Scientist: The target is a bacterial MmcQ/YjbR family DNA-binding protein: MDLETIRDFALSFKESSEGFPFDSDTLVFKVAGKMFLLVSLEYNPIKMSLKHLPEKGLDYREQYSSVEGAYHMNKTHWSSVVLDGSIDWETLRSWIQDSHDLVVSSLPKYKQKELRGDA

The starting nanobody, numbered sequentially along its chain, is: QVQLVESGGGSVQPGGSLRLSCVVSGYISSDYAVGWFRQVPGKGLEWVSGIAWDTDYTFYADSVKGRFTISQDNAKNTVYLQMNSLKPEDTAMYYCAAGNFDYFSEGGVDYWGKGTQVTVSS

The two are predicted to dock like this:
């Protein structure tokens, strides 16, 4: 799993953006100004952090040794994944999709409509 | 109207510890950070640490990494700065601040507290 694949997918979402708001080593992806995915480039293998429902986070950490409570973040809703190859891309992509969708669902209804392309 | 009220400053010997508190009142946008700046006598304002309000993501200036820990208690709307292994060069007026997290460490601050003095000397 490489950074370009993650970037391509994260940036495919409508009104998504990337940046380094905190430091030069943490790539942050946002939708409508809210973070939904963080990639910590200082690690080898790199780590990514994503949002989830609390019970899903417990499930991920129980099923996968490469998943832990997010470093430097709220661990109830955020987990970090070591990208060591133990989790396939299709699974990781679904988790990134879920993280994005959770963040969007927390936005005001008018913003959710904008992101879906409604008029 | 956002208000930031600091407390917990004081005098300690080198190697000592202090915990600063910042009580936040009013609405803070989810894209804001709350954190600390300091002004050392004879120097400009220096960013110390921040915590992203919505996600609890913590970030630090290089000069304090490993010694200072920022945290928040959502139930009390309070941000804490635990300062350990204090040095004389940490002597400064410490200000709680809030602003958009994209610019916070660069001084993009919309709200300031009044400050609390920290003095580290033998």
């Amino acid at each position: 799993m490489d950074l370009e694949t993650i970037r391509d997918f994260a940036l495919s979402f409508k009104e998504s953006s990337e940046g380094f708001p905190f430091d030069s080593d943490t790539l942050v992806f946002k939708v409508a100004g809210k973070m939904f995915l963080l990639v910590s480039l200082e690690y080898n293998p790199i780590k990514m952090s994503l949002k989830h429902l609390p019970e899903k986070g417990l499930d991920y950490r129980e099923q996968y040794s490469s998943v832990e409570g997010a470093y430097h973040m709220n661990k109830t809703h955020w987990s970090s994944v070591v990208l060591d190859g133990s989790i396939d891309w299709e699974t990781l992509r679904s988790w990134i999709q879920d993280s994005h969708d959770l963040v969007v669902s927390s936005l005001p209804k008018y913003k959710q409509k904008e992101l879906r392309g409604d008029a | 109207q956002v208000q930031l009220v600091e407390s917990g400053g004081g005098s300690v010997q080198p190697g000592g510890s202090l915990r600063l508190s910042c009580v936040v009142s009013g609405y803070i946008s989810s894209d804001y950070a709350v954190g600390w700046f300091r002004q050392v006598p004879g120097k400009g304002l220096e960013w110390v640490s921040g915590i992203a309000w919505d996600t609890d993501y913590t970030f630090y200036a290089d000069s304090v990494k490993g010694r200072f820990t920022i945290s928040q208690d959502n139930a009390k709307n309070t941000v804490y700065l635990q300062m350990n292994s204090l040095k004389p060069e940490d002597t400064a007026m410490y200000y709680c601040a809030a602003g958009n997290f994209d610019y916070f460490s660069e001084g993009g601050v919309d709200y300031w507290g009044k400050g609390t003095q920290v003095t580290v000397s033998s």

Colleague: All structures and binding outcomes here are computed predictions about the interface, with no experiments behind them.

Scientist: Does p.Asp56Thr, in the binder's CDR2, make it bind the target better?

Colleague: No, it is predicted to bind worse. Asp56 rests against target Met73 and Asn74. The threonine design has no reliable pose, so the cause is unclear, and the starting design remains the incumbent.

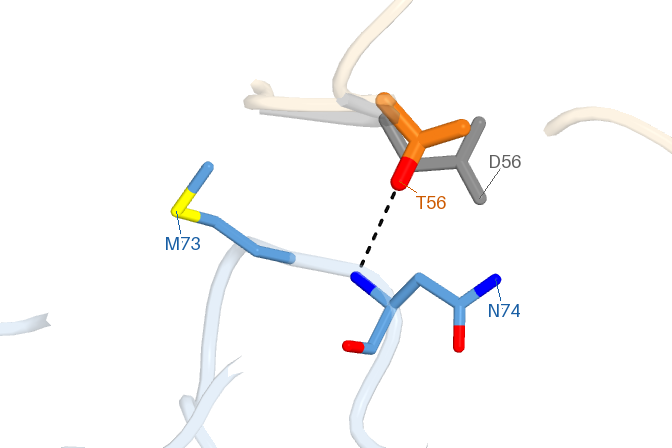
The p.Asp56Thr change, with the old side chain in gray, the new one in orange, and target Met73 and Asn74 in blue. Here and below, any dashes link polar atoms that lie close in one sampled model; only those that persist from model to model count as bonds in the text.

Scientist: Is it correct to say that p.Thr58Ala outperforms the incumbent?

Colleague: No, it underperforms in the prediction. Thr58 in CDR2 hydrogen-bonds to target His72, both backbone to backbone and through a side chain. Removing its hydroxyl may loosen that pairing, though the alanine design cannot be placed with confidence.

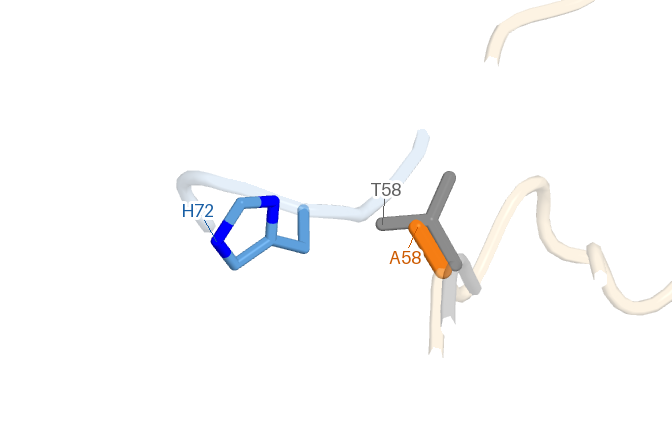
The p.Thr58Ala change beside target His72.

Scientist: What's p.Ser105Arg, in CDR3, likely to do to binding?

Colleague: It is predicted to enhance it, and this design becomes the incumbent. Serine makes no lasting contact with the target. Arginine hydrogen-bonds to the backbone of target Phe20, Pro21 and Phe22 and lies against Phe22 and Asp23. Its length and its guanidinium group, rich in hydrogen-bond donors, probably suit the carbonyls of this loop.

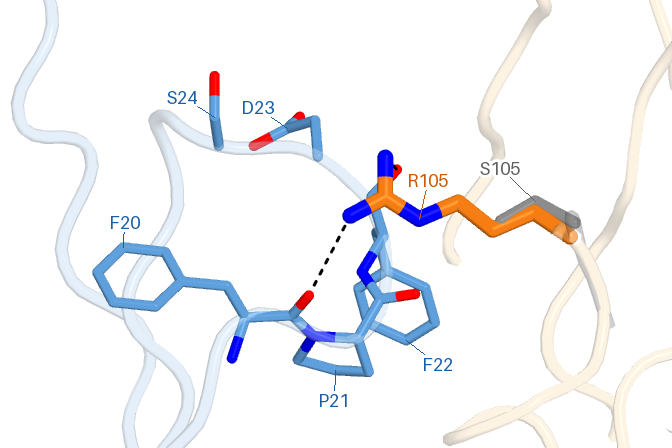
The p.Ser105Arg change with target residues Phe20 through Ser24.

Scientist: Does p.Thr55Met improve binding?

Colleague: No, predicted binding is far worse. Thr55 in CDR2 nestles among target Met35, Met73 and Trp78, while its backbone bonds to that of Asn74. The methionine design has no dependable pose. A longer side chain may crowd this spot and push the backbones apart.

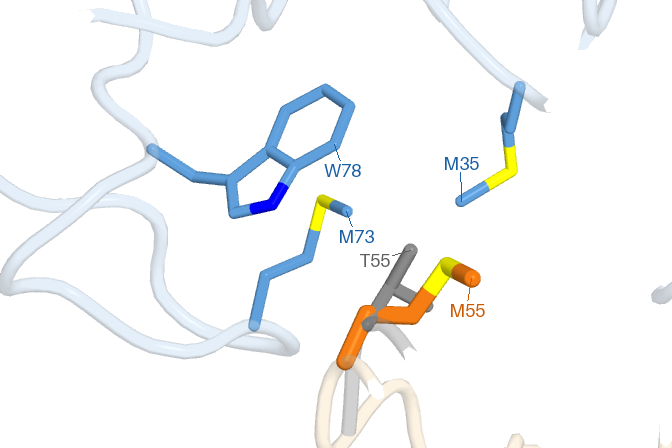
The p.Thr55Met change with target Met35, Met73 and Trp78.

Scientist: Would it be fair to say that p.Asp102Glu beats the incumbent?

Colleague: No, predicted performance is on par, so Asp102 stays. Either acid at this CDR3 position forms a salt bridge with target Lys30. Glutamate also leans on that lysine, but the shared negative charge seems to be what matters.

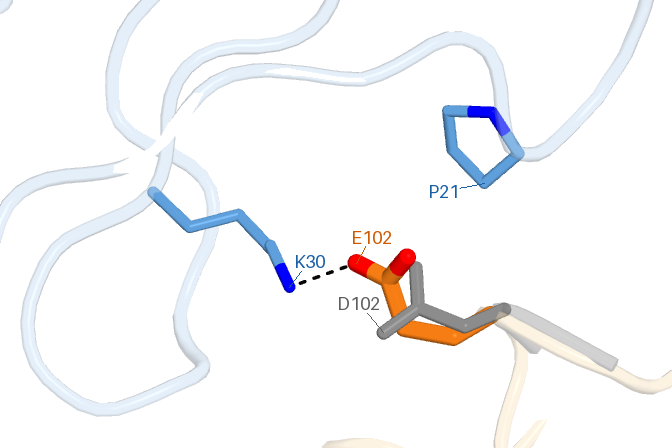
The p.Asp102Glu change with target Pro21 and Lys30.

Scientist: What should I expect from p.Phe59Ile?

Colleague: A large drop in predicted binding. Phe59 in CDR2 sits against target Phe22, and with isoleucine no convincing pose emerges. Since isoleucine is also hydrophobic, the position may need the flat aromatic ring itself.

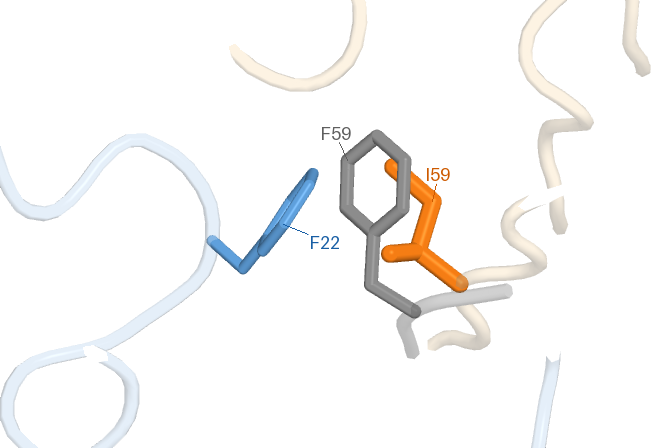
The p.Phe59Ile change beside target Phe22.

Scientist: Does p.Phe59Pro make it bind better?

Colleague: No, it is predicted to bind far worse, again without a trustworthy pose. Proline removes the ring that meets target Phe22, and it may also distort the binder's backbone.

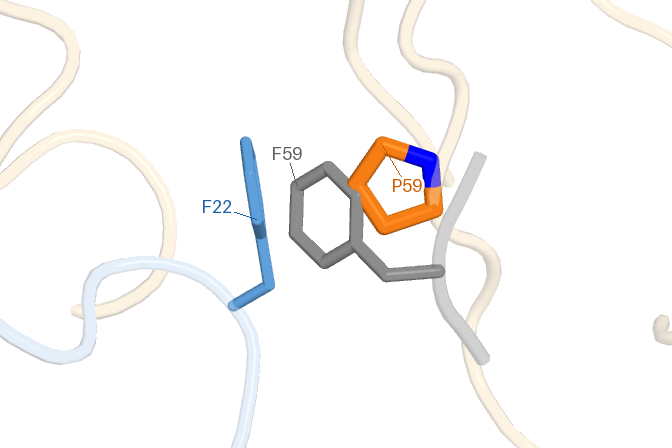
The p.Phe59Pro change beside target Phe22.

Scientist: Is it correct that p.Arg105Lys outperforms the incumbent?

Colleague: No, it is predicted to underperform. Lysine keeps the positive charge and the bond to the backbone of target Phe22. It loses the bonds to Phe20 and Pro21, along with the packing against Phe22 and Asp23. Its compact amino group apparently cannot span the loop as arginine's broad tip does.

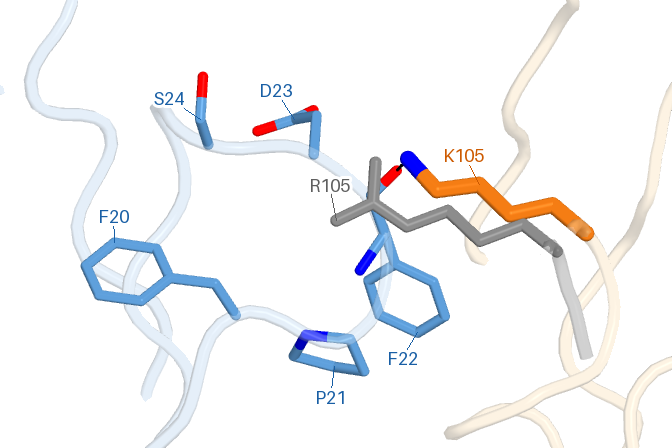
The p.Arg105Lys change with target residues Phe20 through Ser24.

Scientist: What's p.Tyr57Arg likely to do?

Colleague: It is expected to diminish binding. Tyr57 in CDR2 touches target Phe22, Thr26, Leu38, His72 and Met73, and hydrogen-bonds to Thr26. Arginine retains a bond to Thr26 and adds a salt bridge to target Asp23, but gives up the packing against Thr26 and Leu38. The new charge pair seems not to repay the lost fit of the ring.

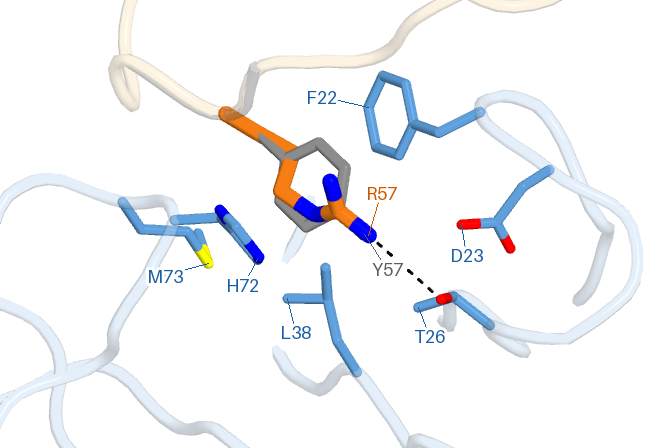
The p.Tyr57Arg change with target Phe22, Asp23, Thr26, Leu38, His72 and Met73.

Scientist: Does p.Tyr57Val help binding?

Colleague: No, modelled binding is worse. The short valine reaches only target Phe22, and the binder shifts. Its Thr55 loses contact with target Met73 and the backbone bond to Asn74, and its Asp56 no longer rests on Asn74. Binder Asp31 gains a salt bridge to target Lys34, and binder Asp54 a hydrogen bond to target Trp78, apparently without making up the loss. Tyrosine's bulk may help hold CDR2 in place.

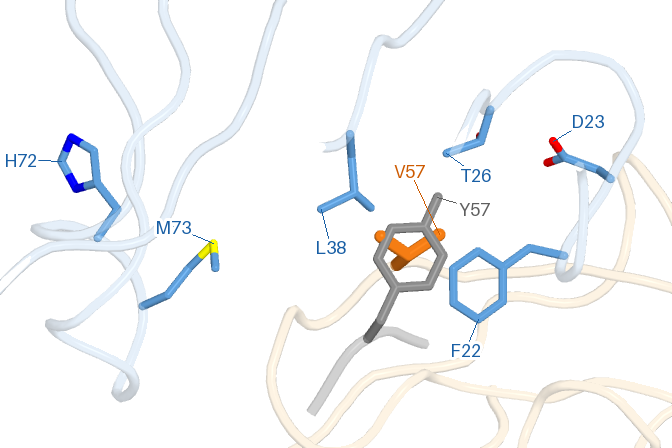
The p.Tyr57Val change with target Phe22, Asp23, Thr26, Leu38, His72 and Met73.

Scientist: Can we say that p.Asp31His, in CDR1, outperforms the incumbent?

Colleague: No, the two are predicted to be on par, so the change is not kept. Aspartate only grazes target Gly33, whereas histidine settles against it and hydrogen-bonds to its backbone. Added contact does not always bring a predicted gain.

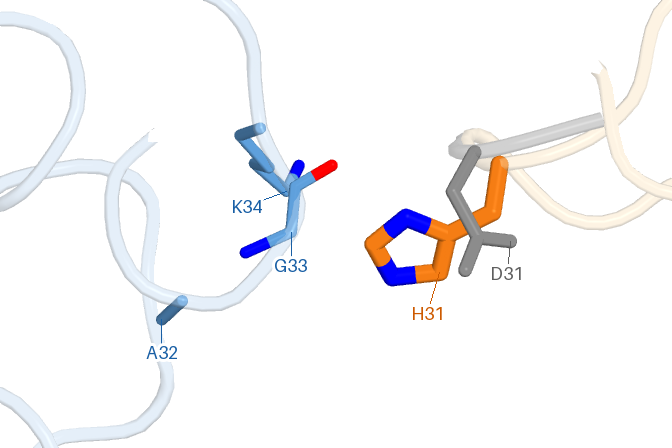
The p.Asp31His change with target Ala32, Gly33 and Lys34.

Scientist: What is the likely effect of p.Arg105Ile?

Colleague: Much weaker predicted binding. Isoleucine still touches target Phe22, but it loses Asp23, and its side chain cannot hydrogen-bond to the loop's backbone. Together with the milder loss for lysine, this suggests those bonds supply much of arginine's value.

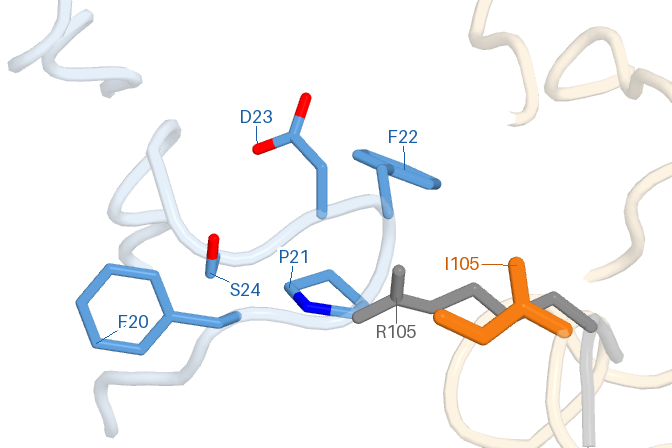
The p.Arg105Ile change with target residues Phe20 through Ser24.

Scientist: Does p.Asp31Tyr make the binder bind better?

Colleague: Yes, predicted binding goes up, and Tyr31 joins Arg105 in the incumbent. Where aspartate just brushes target Gly33, tyrosine lies along Gly33 and Lys34 and hydrogen-bonds to the backbone of Ala32. Binder Asp102 also gains packing against target Lys30. Reaching beyond Gly33 may be what separates tyrosine from histidine.

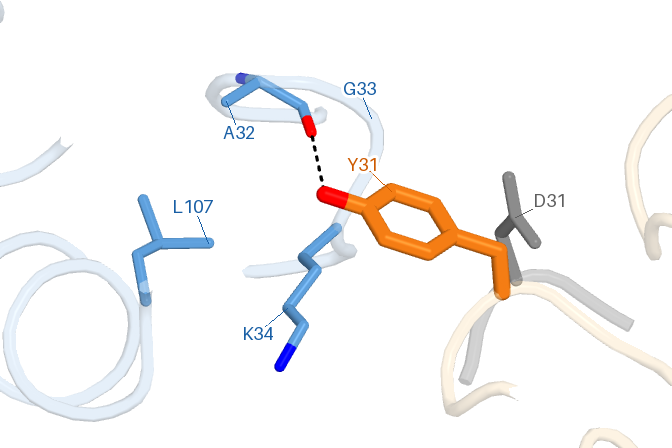
The p.Asp31Tyr change with target Ala32, Gly33, Lys34 and Leu107.

Scientist: Is it correct to say that p.Phe59Leu outperforms this incumbent?

Colleague: No, it falls far short in the prediction and has no reliable pose. Like isoleucine, leucine is greasy but not flat, which again points to a need for the ring against target Phe22.

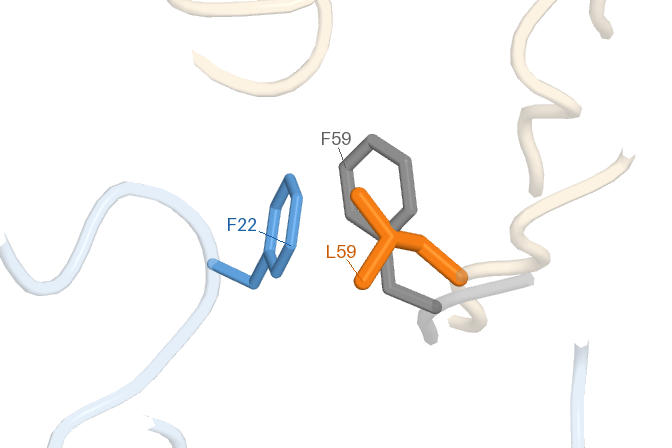
The p.Phe59Leu change beside target Phe22.

Scientist: What's p.Asp56Glu likely to do to binding?

Colleague: It is expected to enhance it, so Glu56 enters the incumbent. In the preceding incumbent, Asp56 touches target Met73 and Asn74 and hydrogen-bonds to Asn74. Glutamate merely rests against Asn74, so the contacts do not explain the gain.

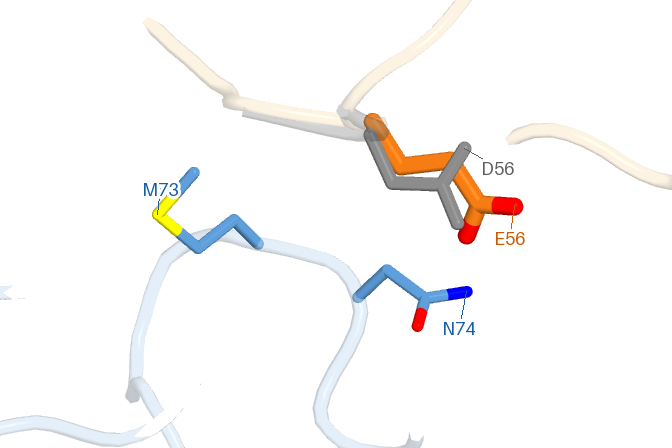
The p.Asp56Glu change with target Met73 and Asn74.

Scientist: With Glu56 in place, does p.Phe59Leu improve binding?

Colleague: No, predicted binding is again far worse. This time there is a pose, with leucine still touching target Phe22, but other contacts rearrange. In CDR3, Phe101 loses its packing against target Pro21, Asp102 loses its packing against target Lys30, and Arg105 trades a bond to the backbone of target Phe20 for one to Phe22. Binder Thr58 gains a hydrogen bond to target His72. The Phe59 ring may therefore help position the target against CDR3, and it stays.

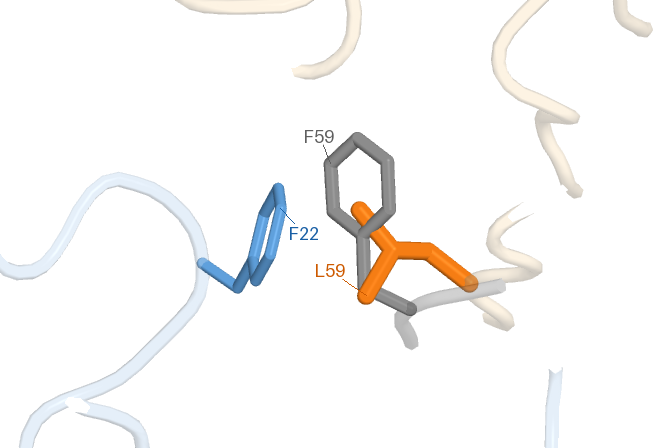
The p.Phe59Leu change with target Phe22.

Scientist: Which design ranks best overall?

Colleague: The one carrying p.Asp31Tyr/p.Asp56Glu/p.Ser105Arg. It is predicted to bind far better than the starting design, and its interface is modelled with confidence. Its sequence is: QVQLVESGGGSVQPGGSLRLSCVVSGYISSYYAVGWFRQVPGKGLEWVSGIAWDTEYTFYADSVKGRFTISQDNAKNTVYLQMNSLKPEDTAMYYCAAGNFDYFREGGVDYWGKGTQVTVSS

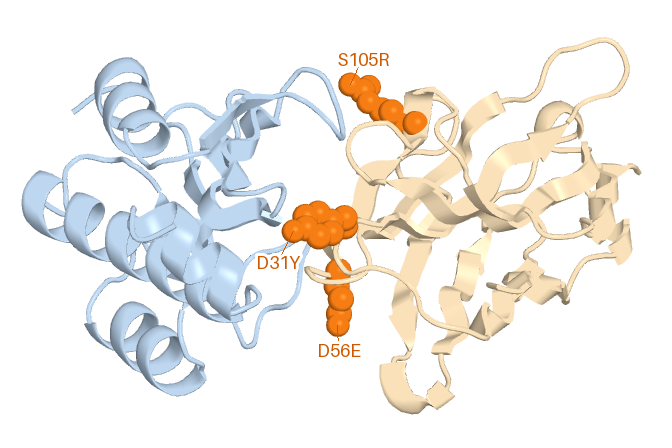
The whole final complex, with the target in pale blue, the binder in pale orange, and side chains that differ from the start as orange spheres.

Scientist: So what does this target want from a binder?

Colleague: The predictions favor surrounding target Phe22, here with binder Ala52, Tyr57, Phe59, Phe101 and Arg105, although Ala52 and Phe101 are never varied. They favor aromatic rings at binder positions 57 and 59, and arginine at 105 to hydrogen-bond with the backbone of that target loop.

Along target His72 to Asn74, they favor threonines at binder positions 55 and 58, where the backbones pair, and glutamate at 56. Either acid serves at binder position 102, opposite target Lys30. At position 31, tyrosine fares best of those tried, reaching across target Ala32 to Lys34.

The changes to avoid most, given their large predicted losses, are isoleucine, leucine or proline at 59, methionine at 55 and isoleucine at 105. Threonine at 56, arginine or valine at 57, alanine at 58 and lysine at 105 also rank lower. Around target Phe22, matching charge or hydrophobicity alone appears insufficient, and the predictions favor side chains with the shape and reach to fit.